Binder variants against a BolA/IbaG family iron-sulfur metabolism protein

The target is a BolA/IbaG family iron-sulfur metabolism protein from Gammaproteobacteria; the sequence may be one domain of it.

Target sequence: MQDTIAKRLREAIAVEHLEVNMDGDRCALLVVSDAFEGLNAVKRQQLVYQHIGEFISSGEIHAVSINALTGAQWRAK

Starting binder, an 87-residue minibinder: MKNIKNLSKFQKKILEVLKRAKKRLIEKGIYGNDMFEMLDALDKALEEAGLSSEESDEIANFFFEVAGEAYEGVIEAYDKAIKELLQ

Computed backbone of the complex, before any changes:
């Protein structure tokens, strides 16, 4: 499941850095992309959810935590 | 447990946004776990409140920290966030 989610996100979003961590049916995502530039916090979440929503609907993922950063935000850490 | 009159001015803004978003989902008949629609309702409620981008992001981040996980459903997420605010 972890590799499937990562593949889906890399195909859909130009990521600078991506971490996908599965703990059972819980998924924690760190998505770093300049695709988030100009998006408010809600729209960043939506951009990610639209590509993984089917995994939630199917029950393959029961809970998702998304940290969506621009490259600049990530590098400033 | 806090009641509404004990909330800060900003916490009252959070409560109003959460209630508007929940109402929007109910009016659209969205009760499952459509996370895109859950977030769309939040975004629309933030726009309607006329908040600064900073205030809007603060409220959104509160929601994500408390009820952003998708395991209970979209209405339950808003109920959880409201409960946490009034706690």
């Amino acid at each position: 499941m972890q590799d499937t989610i990562a593949k889906r996100l890399r195909e859909a979003i130009a990521v600078e850095h991506l971490e996908v961590n599965m703990d059972g049916d819980r998924c924690a995502l760190l998505v770093v992309s300049d695709a988030f530039e100009g998006l408010n916090a809600v729209k960043r979440q939506q951009l990610v959810y639209q590509h993984i929503g089917e995994f939630i609907s199917s029950g393959e993922i029961h809970a998702v935590s998304i940290n969506a950063l621009t490259g600049a935000q990530w590098r400033a850490k | 447990m806090k009641n509404i009159k004990n909330l800060s001015k900003f916490q009252k803004k959070i409560l109003e946004v959460l209630k508007r978003a929940k109402k929007r989902l109910i009016e659209k008949g969205i009760y499952g776990n459509d996370m895109f629609e859950m977030l769309d309702a939040l975004d629309k409620a933030l726009e309607e409140a006329g908040l600064s981008s900073e205030e809007s992001d603060e409220i959104a981040n509160f929601f994500f920290e408390v009820a952003g996980e998708a395991y209970e459903g979209v209405i339950e997420a808003y109920d959880k966030a409201i409960k946490e605010l009034l706690q």

Every structure and every binding outcome here is computed; none has been measured in a laboratory.

1. The first variant carries two substitutions in helix 2 of the binder, Asp40→Glu and Asp43→Glu. In the starting design, Asp40 only grazes the target's Gln46, while Asp43 hydrogen-bonds to Asn40, rests against Val42 and forms a salt bridge with Lys43. Predicted binding is stronger with both changes, and this variant becomes the running best. Glu43 keeps Val42 and the Lys43 salt bridge but exchanges the Asn40 hydrogen bond for one to Gln46. Glutamate has the same charge on a longer side chain, which may let it reach Gln46 without giving up Lys43. The two substitutions are not separated here, and Glu40 still makes only slight contact.

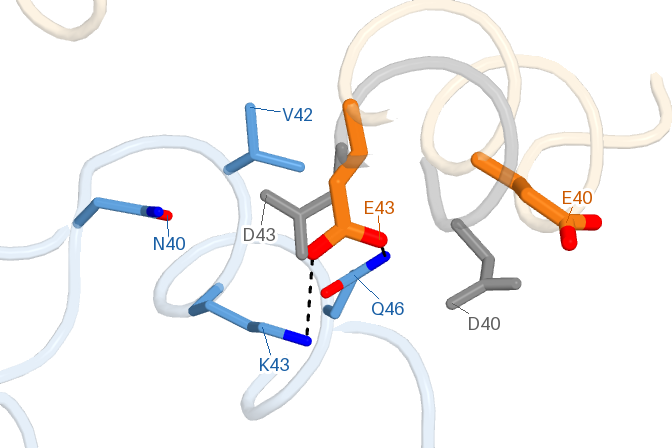
Asp43→Glu and Asp40→Glu beside target residues Asn40, Val42, Lys43 and Gln46, with the old side chains in gray, the new ones in orange and the target's in blue. Here and below, any dashes link polar atoms that lie close in one sampled model; the text counts only contacts that most of the models share.

2. Next come Asn33→Gln, in the loop before helix 2, and Leu39→Ala, in helix 2. Asn33 lies loosely near the target's Ile56 and His62; Leu39 sits against Gln45 and Gln46. Together the substitutions are expected to hurt, so the running best is kept. Gln33 settles against Ile56, but Ala39 retains only Gln46, and the binder's Phe64 loses its contact with Ala41. Alanine is much smaller than leucine, which probably leaves this part of the surface less well covered. The share due to position 33 is unknown.

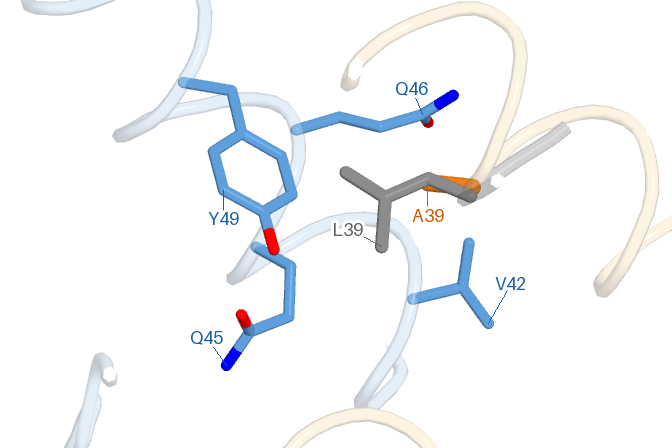
Leu39→Ala, with target residues Val42, Gln45, Gln46 and Tyr49.

3. This variant pairs Glu43→Asp in helix 2 with Phe64→Leu in helix 3. Glu43 has its salt bridge to Lys43, its hydrogen bond to Gln46 and its contact with Val42; Phe64 covers Ala41, Val42 and Gln45 of the target. The pair ranks far lower than the running best, which does not change. Asp43 keeps the salt bridge and Val42 but goes back to hydrogen-bonding Asn40 in place of Gln46. Leu64 touches Gln45 alone, perhaps because it lacks the broad aromatic ring of phenylalanine. Either substitution could account for the loss.

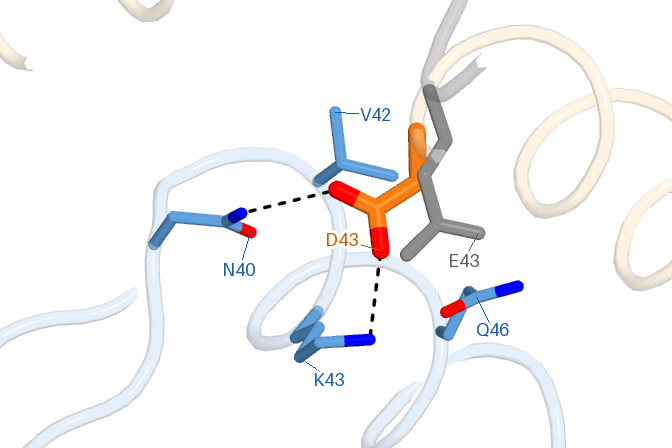
Glu43→Asp, with target residues Asn40, Val42, Lys43 and Gln46.

4. Gly68→Ile is tested alone. Gly68 lies in the loop after helix 3 and comes only lightly near the target's Val64. The substitution is predicted to weaken binding greatly, and the running best stays in place. The model gives no dependable placement for this variant, so no new contacts can be described. Isoleucine is far bulkier than glycine, and the loop may have no room for it.

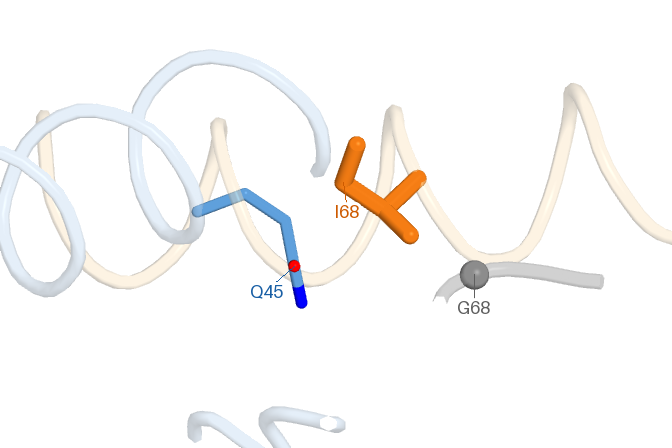
Gly68→Ile laid onto the earlier design's pose, with target residue Gln45.

5. Two substitutions are made together: Asn33→Trp in the loop before helix 2, and Phe64→Lys in helix 3. Asn33 still has only light contact with Ile56 and His62, and Phe64 still covers Ala41, Val42 and Gln45. The variant is expected to be a much weaker binder than the running best, which is retained. Its pose is too uncertain to read. One plausible reason is that Lys64 would put a charge against the nonpolar Ala41 and Val42, but the large tryptophan could matter as much.

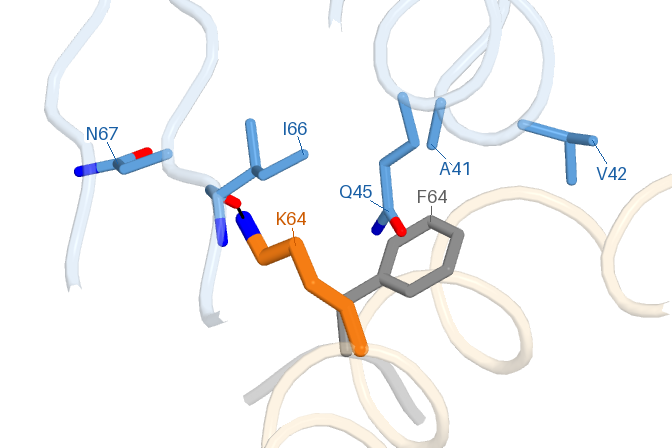
Phe64→Lys, with target residues Ala41, Val42, Gln45, Ile66 and Asn67.

6. Here Asn61→Leu in helix 3 is combined with Glu69→Asp in the following loop. Asn61 just reaches the target's Ala41. Glu69 forms a salt bridge with Arg26 and also lies against Ala63 and Ser65. The pair is predicted to strengthen binding, and both substitutions pass into the running best. Leu61 now sits firmly on Ala41, a match of nonpolar groups that may contribute. Asp69 keeps the salt bridge and adds contact with Val64, while the binder's Asn33 gains a hydrogen bond to the backbone of His62. How much each substitution gives is not resolved.

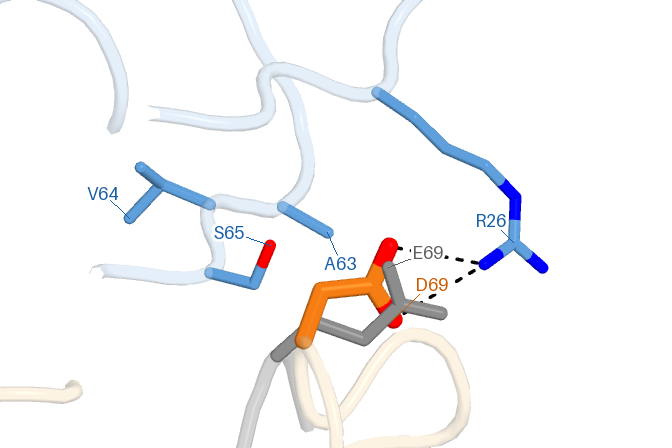
Glu69→Asp, with target residues Arg26, Ala63, Val64 and Ser65.

7. Helix 2 is changed at two places, Leu39→Val and Glu43→Asp. Leu39 rests on Gln45 and Gln46; Glu43 holds Lys43 by a salt bridge and Gln46 by a hydrogen bond. Predicted binding is much weaker, leaving the running best as it is. Val39 contacts Gln46 and Tyr49 but no longer Gln45. Asp43 retains the salt bridge and touches Val42, yet the hydrogen bond to Gln46 is gone, as it was when aspartate was tried here before. The shorter acid may not reach that far, though the change at 39 cannot be excluded as the cause.

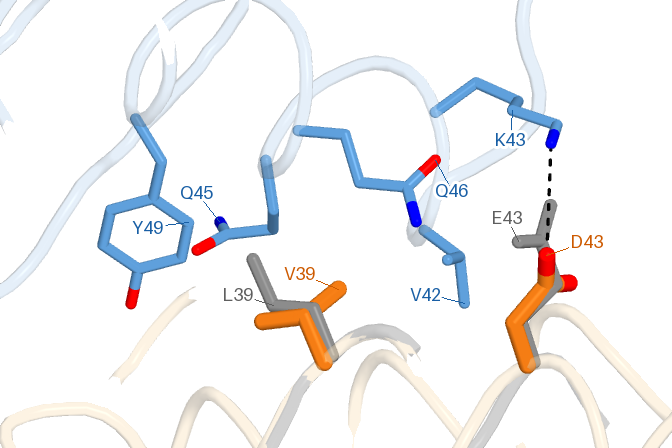
Leu39→Val and Glu43→Asp, with target residues Val42, Lys43, Gln45, Gln46 and Tyr49.

8. Phe10→Glu in helix 1 is joined to Asp69→Glu in the loop after helix 3. Phe10 has no lasting contact with the target, whereas Asp69 forms a salt bridge with Arg26 and lies against Ala63, Val64 and Ser65. This variant ranks lower, and the running best carries on. Glu10 is also clear of the target, and Glu69 loses all the contacts that Asp69 had. The loss of the pairing with Arg26 may explain the result, but glutamate did make that pairing in the starting design, so its length alone is not a full answer.

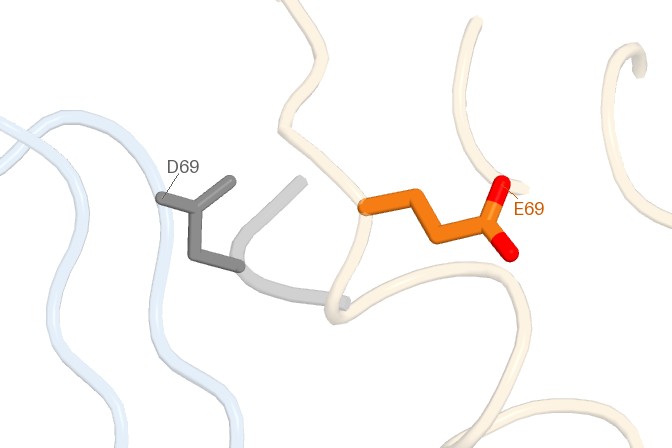
Asp69→Glu, with the old binder laid onto the new pose and no target residue close enough to be drawn.

9. Ala70→Glu, in the same loop, is a single substitution. Ala70 makes no lasting contact with the target. The change is expected to help, and Glu70 enters the running best. The backbone of Glu70 now hydrogen-bonds to Arg26, as does the backbone of Asp69, whose salt bridge disappears. Asn33 closes on His62 and Met35 on Ile56, while Tyr71 lets go of Asp25 on the target. A negative charge near the positive Arg26 is probably favorable, although the model shows no direct contact from the glutamate side chain.

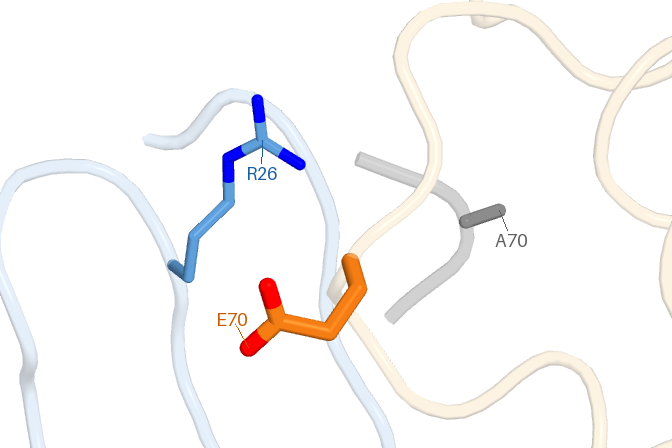
Ala70→Glu, with the old binder laid onto the new pose and target residue Arg26.

10. Two neighbors in the loop are replaced, Glu70→Phe and Tyr71→Leu. The backbones of both residues hydrogen-bond to Arg26, and Tyr71 also lies against Ala63. The double change is predicted to weaken binding greatly, and the running best stands. Phe70 has no steady contact, and Leu71 touches His62 and Ala63 without the backbone hydrogen bond. Asn33 loses its hold on His62 as well. Removing the negative charge at 70 may make the loop less suited to Arg26, but the effect of leucine at 71 is mixed in.

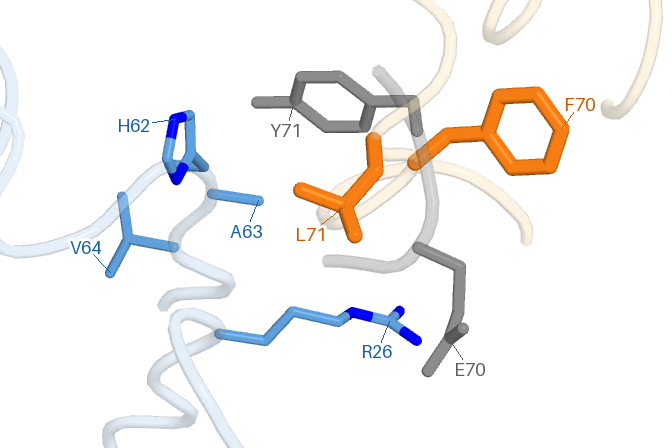
Tyr71→Leu and Glu70→Phe, with target residues Arg26, His62, Ala63 and Val64.

11. Met35→Leu in helix 2 is tested with Glu72→Asp in the loop. Met35 spans Tyr49, Ile56 and Val64 of the target; Glu72 has a salt bridge with Arg26 and a backbone hydrogen bond to His62. The variant is expected to be a far weaker binder, so neither substitution is kept. Leu35 reaches only Tyr49, and Asp72 reaches nothing steadily. Tyr71 picks up contacts with Arg26 and His62, evidently without making up the difference. The shorter side chain of aspartate may be what costs the salt bridge, but both positions lose ground.

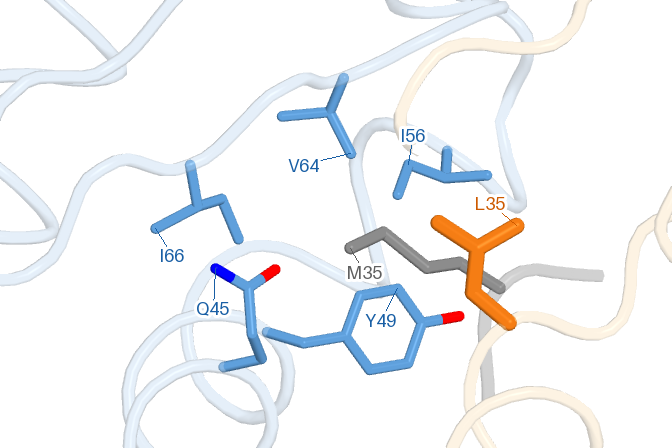
Met35→Leu, with target residues Gln45, Tyr49, Ile56, Val64 and Ile66.

12. This variant has Ala60→Trp in helix 3 and Tyr71→Gln in the loop. Ala60 is only in glancing contact with Ala41 and Val42, and Tyr71 has its backbone hydrogen bond to Arg26 and its contact with Ala63. Predicted binding drops by a large margin, and the running best is not replaced. No reliable pose comes out, so the new contacts are unknown. Tryptophan is much larger than alanine and may not fit where the helix runs close to the target; glutamine at 71 also removes an aromatic ring.

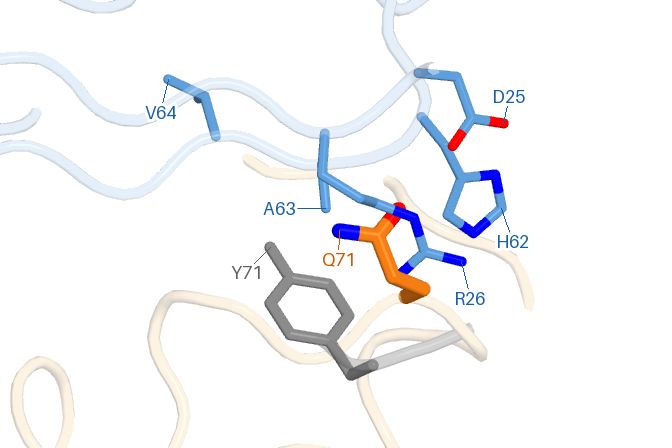
Tyr71→Gln laid onto the earlier design's pose, with target residues Asp25, Arg26, His62, Ala63 and Val64.

13. Two acids in the loop are altered, Asp69→Gln and Glu72→Asp. Asp69 hydrogen-bonds to Arg26 through its backbone and lies against Arg26, Ala63 and Val64; Glu72 forms a salt bridge with Arg26 and a backbone hydrogen bond to His62. Together they rank far lower, and the running best is unaltered. Gln69 merely skims Arg26 and Ala63, while Asp72 again has no steady contact. Glutamine is neutral, so less negative charge faces Arg26, which fits the loss without showing which position matters more.

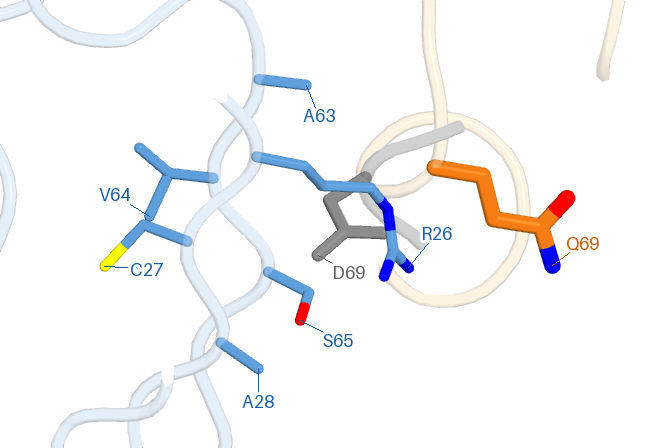
Asp69→Gln, with target residues Arg26, Cys27, Ala28, Ala63, Val64 and Ser65.

14. Leu42→Gly in helix 2 and Phe64→His in helix 3 are made together. Leu42 lies on the target's Val42, and Phe64 covers Ala41, Val42 and Gln45. The combination is expected to hurt badly, and the running best remains. The model cannot place this variant with any assurance. Glycine offers no side chain to cover Val42, and histidine is more polar than phenylalanine, so the nonpolar contact here is probably poorer. The two effects cannot be told apart.

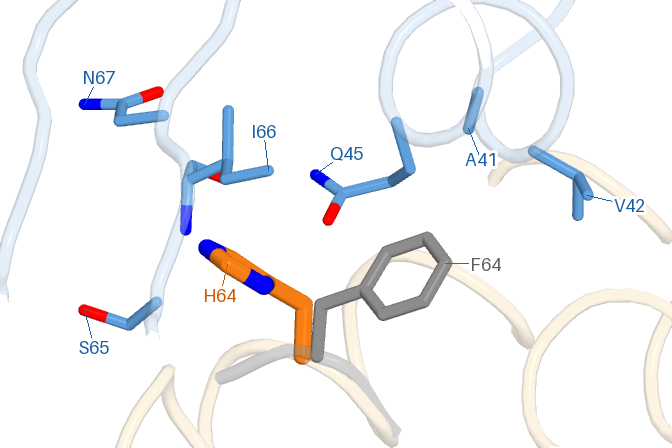
Phe64→His laid onto the earlier design's pose, with target residues Ala41, Val42, Gln45, Ser65, Ile66 and Asn67.

15. Asp57→Glu in helix 3 accompanies Tyr71→Phe in the loop. The Asp57 side chain hydrogen-bonds to the backbone of Ala41, and the residue also touches Asn40. Tyr71 has its usual links to Arg26 and Ala63. The variant ranks far below the running best, which is kept. Glu57 preserves the hydrogen bond and even gains a salt bridge with Arg44 of the target, so its own contacts do not explain the drop. Phe71 moves onto His62 and loses the backbone hydrogen bond to Arg26, and Asn33 lets go of His62; these losses may outweigh the gain.

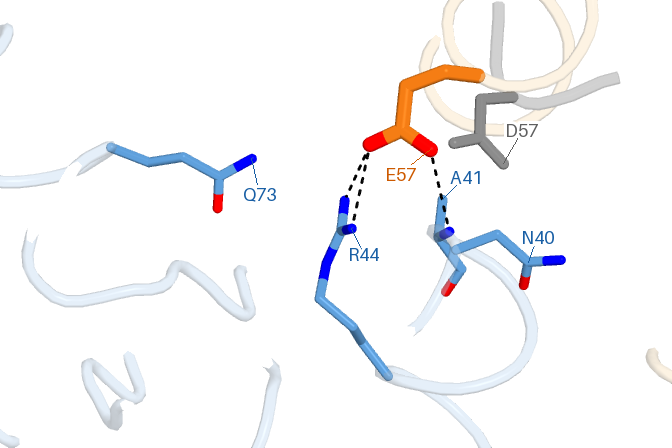
Asp57→Glu, with target residues Asn40, Ala41, Arg44 and Gln73.

16. Glu43→Lys is a single substitution in helix 2. Glu43 rests against Val42, forms a salt bridge with Lys43 and hydrogen-bonds to Gln46. The change is predicted to weaken binding greatly, and Glu43 stays in the running best. Lys43 of the binder only brushes Val42 and Gln46, and the salt bridge is gone. The likely reason is charge: two lysines now face each other where an acid met a base.

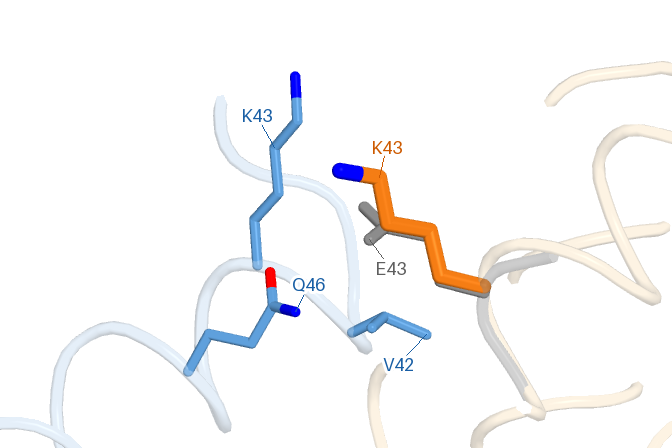
Glu43→Lys, with target residues Val42, Lys43 and Gln46.

17. Phe36→Leu in helix 2 is paired with Tyr71→Phe in the loop. Phe36 sits on the target's Tyr49; Tyr71 has its backbone hydrogen bond to Arg26 and its contact with Ala63. Predicted binding is far weaker, so the running best holds. Leu36 still meets Tyr49, but Phe71 has only faint contact with Tyr49, His62 and Ala63, and Asn33 loses His62 entirely. Losing the polar hydroxyl of tyrosine may unsettle the loop, though leucine at 36 might also contribute.

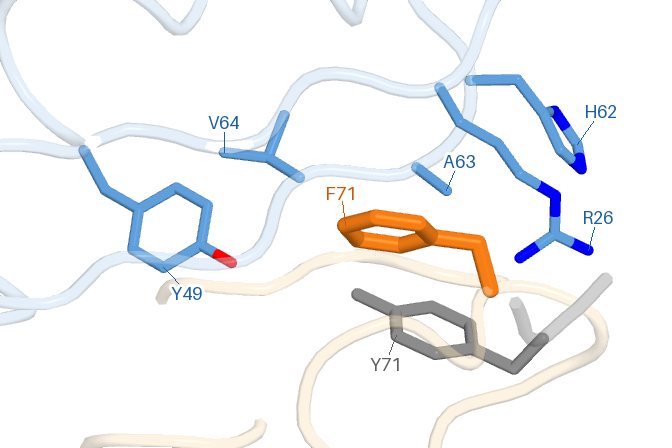
Tyr71→Phe, with target residues Arg26, Tyr49, His62, Ala63 and Val64.

18. Phe36→Asn in helix 2 comes with Asp57→Phe in helix 3. Phe36 covers Tyr49, and Asp57 touches Asn40 and Ala41 and hydrogen-bonds to the backbone of Ala41. This variant is expected to be a much weaker binder than the running best. Its pose cannot be trusted, so its contacts stay unknown. Phenylalanine at 57 cannot make the side-chain hydrogen bond that aspartate makes, and polar asparagine is a poor substitute for the aromatic ring at 36; either could be responsible.

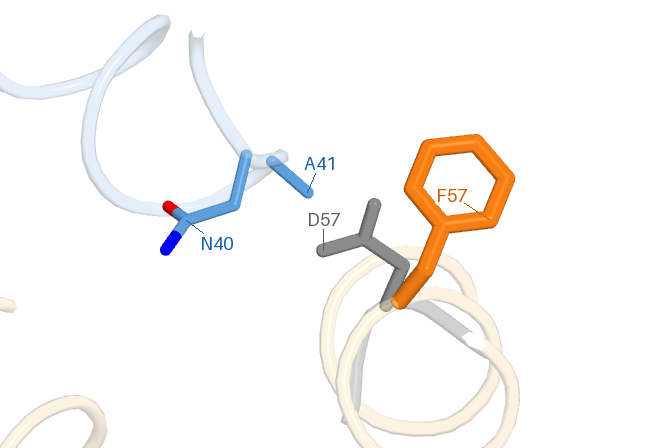
Asp57→Phe laid onto the earlier design's pose, with target residues Asn40 and Ala41.

The overall best is therefore the variant from paragraph 9. It carries Glu40, Glu43, Leu61, Asp69 and Glu70, and is predicted to bind far more strongly than the starting design.

Best design: MKNIKNLSKFQKKILEVLKRAKKRLIEKGIYGNDMFEMLEALEKALEEAGLSSEESDEIALFFFEVAGDEYEGVIEAYDKAIKELLQ

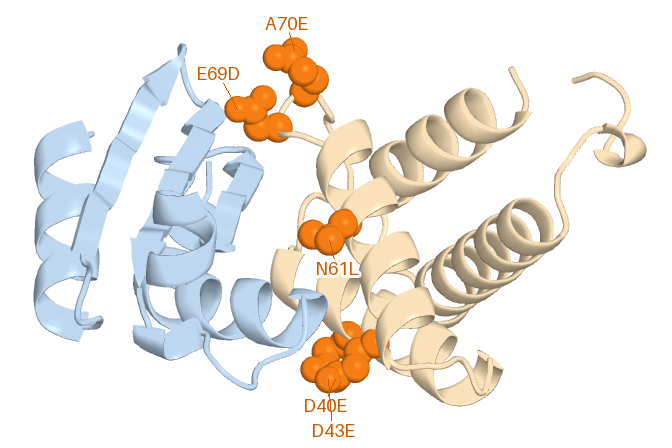
The whole final complex, with the target in pale blue, the binder in pale orange and the side chains that differ from the start as orange spheres.

What this target wants from a binder, as far as the predictions go, is a nonpolar face with acids at its edges. In helix 2, Met35, Phe36, Leu39 and Leu42 cover Tyr49, Ile56, Val64, Val42 and the flat parts of Gln45 and Gln46. In helix 3, Leu61 and Phe64 cover Ala41 and Val42. The predictions favor keeping these side chains large and nonpolar, and an aromatic ring at 64, where leucine, lysine and histidine all fare badly. Each of those tests had a partner substitution, so the preference is likely rather than proven.

Position 43 gives the clearest lesson. Glutamate there pairs with Lys43 and reaches Gln46; lysine alone is predicted to be much worse, and aspartate falls behind both times it returns, each time in company. At 57, aspartate holds the backbone of Ala41, and neither replacement does well, again in company.

The loop from 68 to 72 gathers around Arg26, His62 and Ala63. The predictions favor glycine at 68, aspartate at 69, glutamate at 70 and 72, and tyrosine at 71. Of these, only 68 and 70 have a test on their own. Asn33 supports the loop's side of the interface by holding His62, a contact that is reduced or lost in every later variant with a readable pose.

What to avoid is a positive charge facing Lys43, bulk at 68 and probably at 60, neutral or shortened acids near Arg26, and small or polar residues on the nonpolar face. A new contact is no guarantee either: the added salt bridge to Arg44 came with a much weaker prediction.